Side-chain edits to a nanobody designed against a PilZ domain-containing protein

The target was a PilZ domain-containing protein from Myxococcota, and the sequence used may represent a single domain of it.

Target sequence: MSEDTGAAATSTDPTASSWHLAWSRGGFARFVKVSDTALTLSSTVPSPPGSRIDATFVDAPQLGFRVKIHASRRQPDGTFVLEGRPIDLTREVRAHALALMAAPPPAAG

Starting nanobody (VHH) sequence, numbered sequentially along the chain: DVQLQESGGGLVQAGGSLRLSCAASGSVSLGQMAGWWRQAPGKEREFVARILGGSDTKLADSVKGRFTISIDSAENTLALQMNRLKPEDTAVYYCFALWGGKYWGQGTQVTVSS

All structures and binding outcomes described here were predicted by computation, and none was measured.

Trial 1 applied Leu98Ile to the starting design, the first parent. Leu98, in the binder's CDR3, packed against Ala22 of the target. Predicted binding was much weaker, and the parent was retained. No reliable bound arrangement emerged for the variant. Isoleucine is as large and hydrophobic as leucine but branches next to the backbone, so the site probably depended on the exact shape of the side chain.

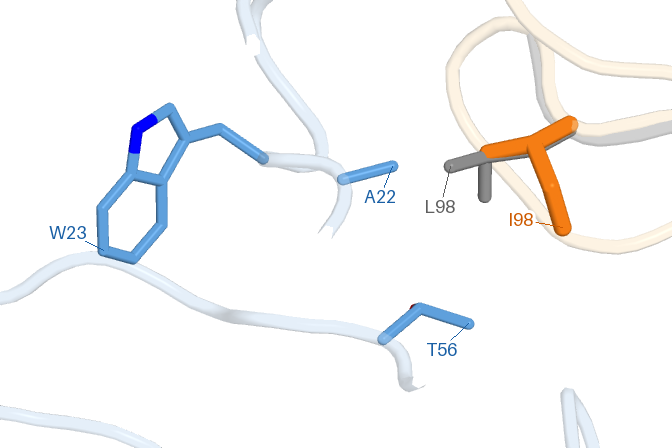
Leu98Ile near target Ala22, Trp23 and Thr56, with the old side chain in gray, the new one in orange and target residues in blue. The close-ups each come from a single predicted structure, whose polar contacts are dashed; the text counts only contacts that most of the models share.

Trial 2 introduced Met33Phe in CDR1, where the methionine lay against target Val58 and Pro61. Predicted affinity was higher, and the variant became the parent. Phe33 kept both contacts and also reached target Ala22. A broad, rigid ring probably covered this nonpolar patch more fully than a thin, flexible methionine could.

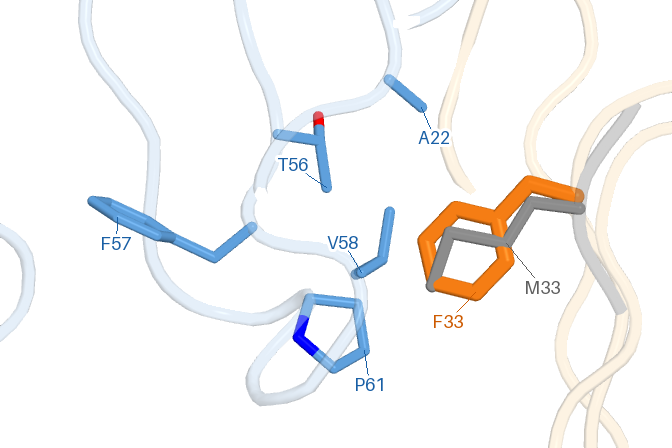
Met33Phe with target Ala22, Thr56, Val58 and Pro61.

Trial 3 tested Lys102Arg in CDR3. The lysine rested on target Thr56 and formed a hydrogen bond to the backbone of Pro61. The edit was predicted to be harmful and was dropped. Arg102 kept the bond to Pro61 and made new ones to Thr56 and the backbone of target Ala55, in place of the packing on Thr56. The added bonds may not have repaid the lost packing and the cost of taking a larger polar group out of water.

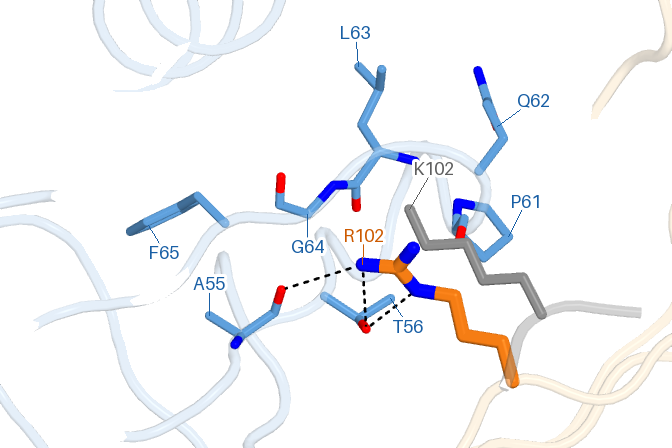
Lys102Arg with target Ala55, Thr56, Pro61 and Gly64.

Trial 4 made the edit Arg50Lys in CDR2. Arg50 had formed a hydrogen bond to target Ser17 in the starting design, but in the parent it only grazed Ser17 and Val58. Predicted binding was far weaker, with no dependable model of the complex, and arginine was kept. Such light contacts did not explain so large a loss, particularly as the positive charge was preserved.

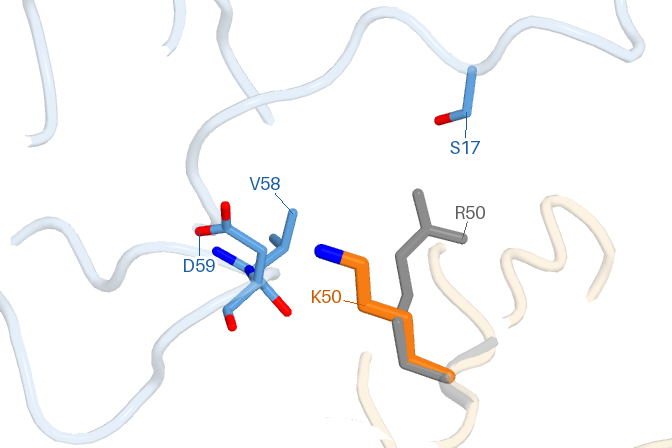
Arg50Lys with target Ser17, Val58 and Asp59.

In trial 5, Phe33Tyr added a hydroxyl to the binder ring that sat against target Ala22, Val58 and Pro61. The parent stayed, as predicted affinity was much lower. The variant could not be placed on the target with confidence. A hydroxyl lengthens the ring and needs water or a hydrogen-bond partner, and this nonpolar patch may have offered neither the room nor the partner.

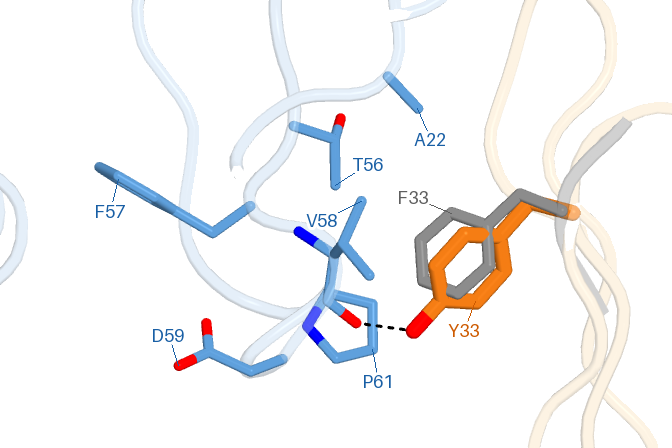
Phe33Tyr with target Ala22, Val58, Asp59 and Pro61.

Trial 6 examined Leu98Tyr. In the current parent, binder Leu98 touched target Thr56 as well as Ala22. The edit was predicted to be very harmful and was discarded. The modelled binding mode was uncertain. Since both an isomer and a larger aromatic residue had fared poorly, the likely explanation was a space closely matched to the outline of leucine.

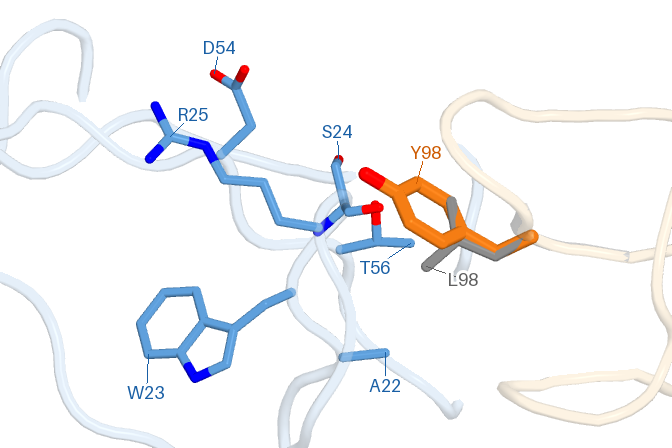
Leu98Tyr with target Ala22, Ser24, Arg25 and Thr56.

Trial 7 used Arg50Trp to put a large, uncharged ring where the binder's arginine brushed target Ser17 and Val58. Predicted binding was much weaker, so the parent was unchanged. No convincing complex was obtained. Neither charge alone nor bulk alone had substituted for arginine. Its flat, hydrogen-bonding tip may have helped to organize the binder's own surface, although the target contacts could not show this.

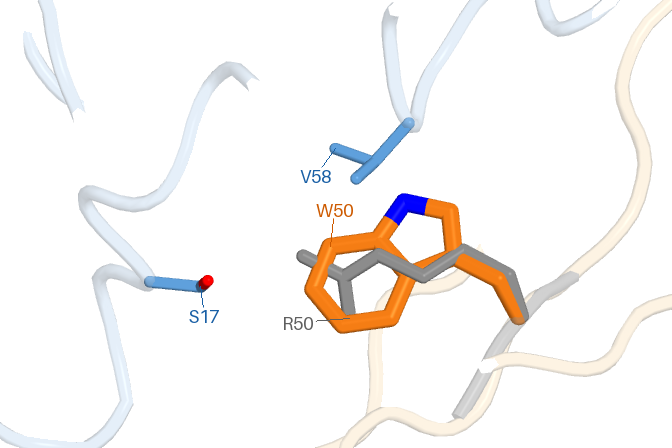
Arg50Trp with target Ser17 and Val58.

Trial 8 introduced Gly53Leu in CDR2, at a glycine in marginal contact with target Phe28. Predicted affinity was far lower, and the edit was set aside. The variant had no well-defined position on the target. A leucine might seem a good partner for a nearby phenylalanine, but glycine takes up minimal space and permits backbone angles that other residues disfavor, and either property could have mattered here.

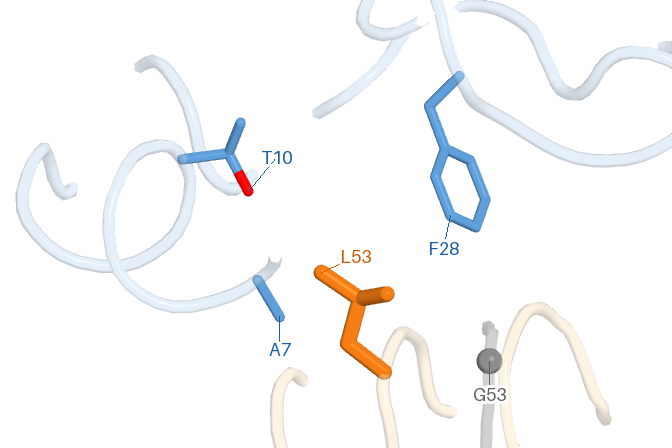
Gly53Leu with target Ala7, Thr10 and Phe28.

Trial 9 applied Gly53Asp, giving the same binder glycine at the edge of target Phe28 a short, acidic side chain. Glycine was retained because predicted binding was much weaker. The prediction did not settle on a reliable complex. Similar losses with a nonpolar and a charged residue suggested that the problem was having a side chain at all, through either crowding or strain in the loop.

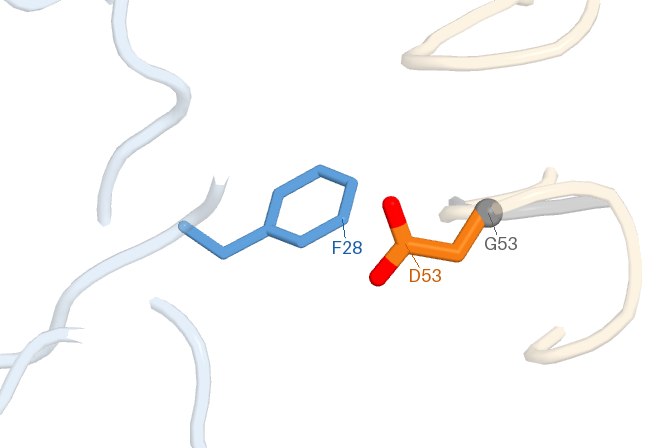
Gly53Asp beside target Phe28.

In trial 10, Phe33Glu exchanged the binder ring covering target Ala22, Val58 and Pro61 for a carboxylate-bearing side chain. The edit was predicted to be strongly harmful and was not carried forward. No trustworthy interface was modelled. Glutamate would have given up much of the hydrophobic packing while placing a charge against side chains that could not compensate for it.

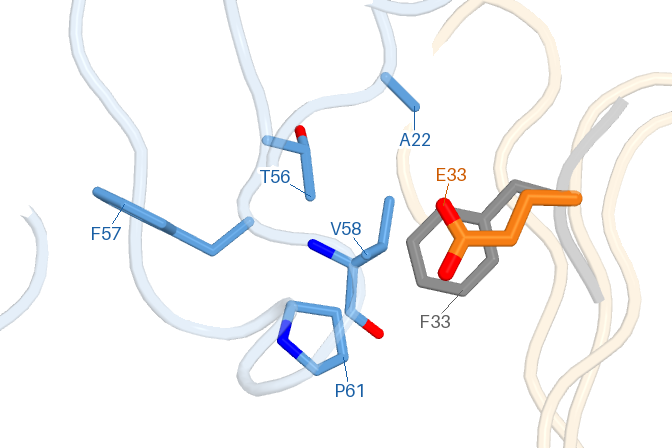
Phe33Glu with target Ala22, Thr56, Val58 and Pro61.

Trial 11 tested Asp56Trp in CDR2, where the aspartate lay against target Ser17. Predicted affinity was lower, and the parent was kept. Trp56 still touched Ser17 and extended to target Ala16, so the wider contact brought no benefit. These small loop residues probably offered little hydrophobic surface for an indole ring, and a short polar side chain may have suited the spot better.

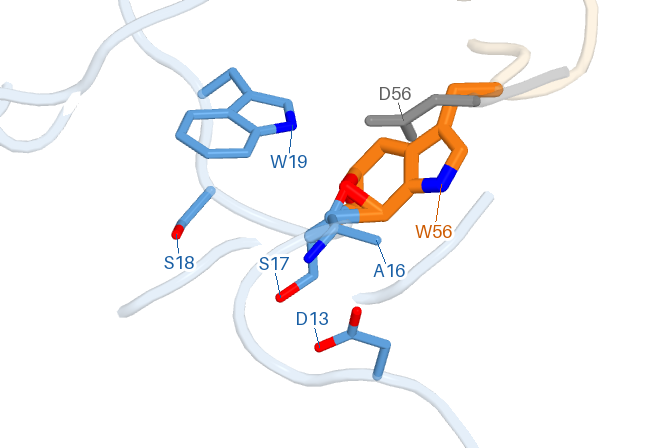
Asp56Trp with target Ala16, Ser17 and Trp19.

Trial 12 made the edit Phe33Ile, placing a branched aliphatic residue where the binder's phenylalanine met target Ala22, Val58 and Pro61. Predicted binding was far weaker, and Phe33 remained. The variant lacked a credible bound structure. Hydrophobicity was apparently not enough: methionine and phenylalanine both reach farther than isoleucine, and neither branches next to the backbone. Together with the tyrosine and glutamate results, this pointed to a need for an extended side chain without a polar tip.

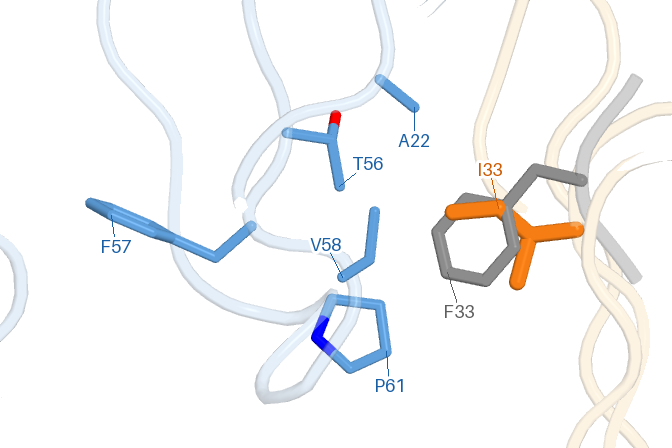
Phe33Ile with target Ala22, Phe57, Val58 and Pro61.

Trial 13 introduced Leu52Phe in CDR2. The leucine was nestled against target Trp19, Phe28 and Val58. The edit was predicted to be very harmful and was not adopted. How the variant would sit on the target was left unresolved. Although the surroundings were hydrophobic and partly aromatic, leucine may already have filled the available space, leaving too little for a rigid ring.

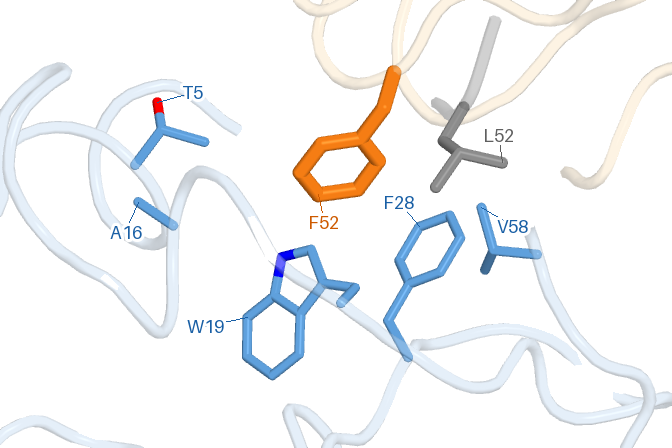
Leu52Phe with target Trp19, Phe28 and Val58.

Trial 14 applied Gln32Asn in CDR1. The glutamine formed hydrogen bonds to the backbone of target Trp23 and Gly27 and packed against Gly26 and Phe28. Predicted binding was stronger, and this variant, which also carried Met33Phe, became the parent. Asn32 preserved the bonds to both residues and the contact with Gly26, but no longer touched Phe28. With one fewer methylene, asparagine may have presented the same amide with less flexibility to lose on binding, or allowed the loop to sit closer.

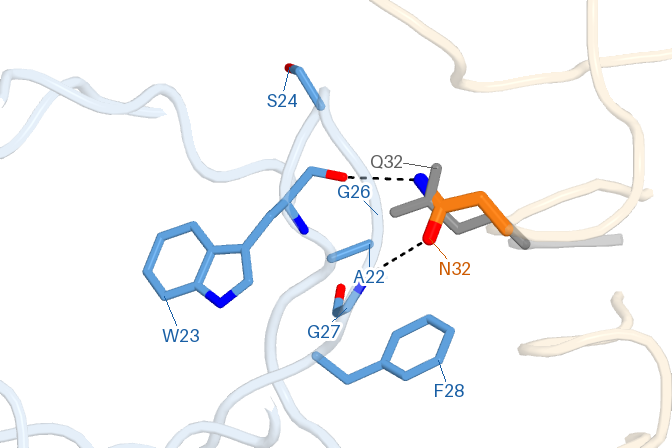
Gln32Asn with target Trp23, Gly26, Gly27 and Phe28.

Trial 15 tested Lys102Asp on the new parent, in which the binder's lysine still lay along target Thr56 and bonded to the backbone of Pro61. Predicted affinity was much lower, and lysine was kept. No confident model of the complex resulted. Aspartate is short and normally cannot donate a hydrogen bond to a backbone carbonyl. Because arginine had also fallen short, though by less, the site seemed to favor both a long donor and the slim shape of lysine.

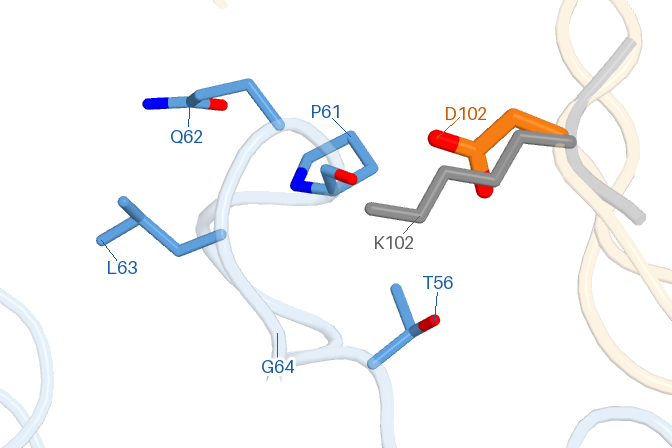
Lys102Asp with target Thr56, Pro61, Gln62 and Gly64.

Trial 16 repeated Leu52Phe, now in the presence of Asn32. Binder Leu52 still contacted target Trp19, Phe28 and Val58. Once again predicted binding was far weaker, and the parent was retained. The variant's placement was unreliable, as before. Shortening binder residue 32 and withdrawing it from Phe28 had apparently not made the ring acceptable, which supported the idea of a snug fit around leucine.

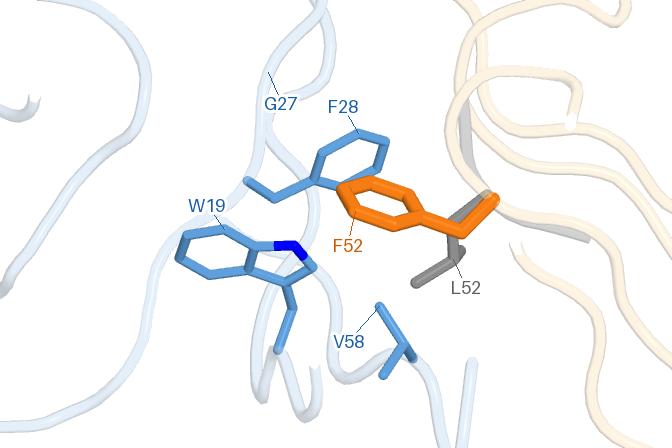
Leu52Phe with target Trp19, Gly27, Phe28 and Val58.

The best design overall was the one from trial 14, Gln32Asn/Met33Phe. Its predicted binding was much stronger than that of the starting design, and its interface was modelled with confidence.

Final nanobody sequence: DVQLQESGGGLVQAGGSLRLSCAASGSVSLGNFAGWWRQAPGKEREFVARILGGSDTKLADSVKGRFTISIDSAENTLALQMNRLKPEDTAVYYCFALWGGKYWGQGTQVTVSS

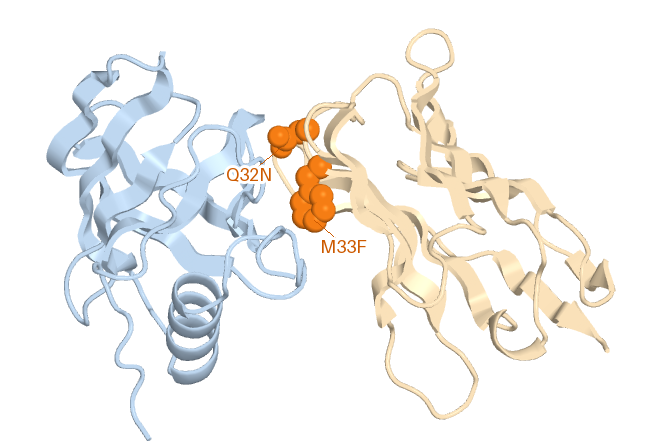
The final complex, with the target in pale blue, the binder in pale orange and the side chains that differ from the start as orange spheres.

In the final model, nonpolar packing made up much of the interface. Binder Phe33 covered target Ala22, Thr56, Val58 and Pro61, and Leu52 met Trp19, Phe28 and Val58. Target Pro61 was also contacted by binder Phe96 and the framework residues Trp37 and Trp104. Binder Leu98 lay against target Ala22, Ser24 and Thr56, and Trp99 against Arg25. The hydrogen bonds went to the target's backbone: from binder Asn32 to Trp23 and Gly27, from Lys102 to Pro61, and between the main chain of Gly100 and that of Ser24. Binder positions 37, 96, 99, 100 and 104 were not varied, so their preferences remained untested.

For this target, the predictions favored a binder with a short amide at position 32, a nonpolar aromatic ring at 33, leucines at 52 and 98, and lysine at 102. They also favored keeping Arg50 and Gly53, despite their slight contact with the target, and Asp56 beside the target's Ser17. They disfavored polar or charged groups at 33, isoleucine at 33 or 98, aromatic bulk at 50, 52, 56 or 98, added side chains at 53 and an acid at 102. Even conservative exchanges, such as swapping lysine and arginine, lowered predicted affinity, and a longer list of contacts was no guarantee of stronger predicted binding.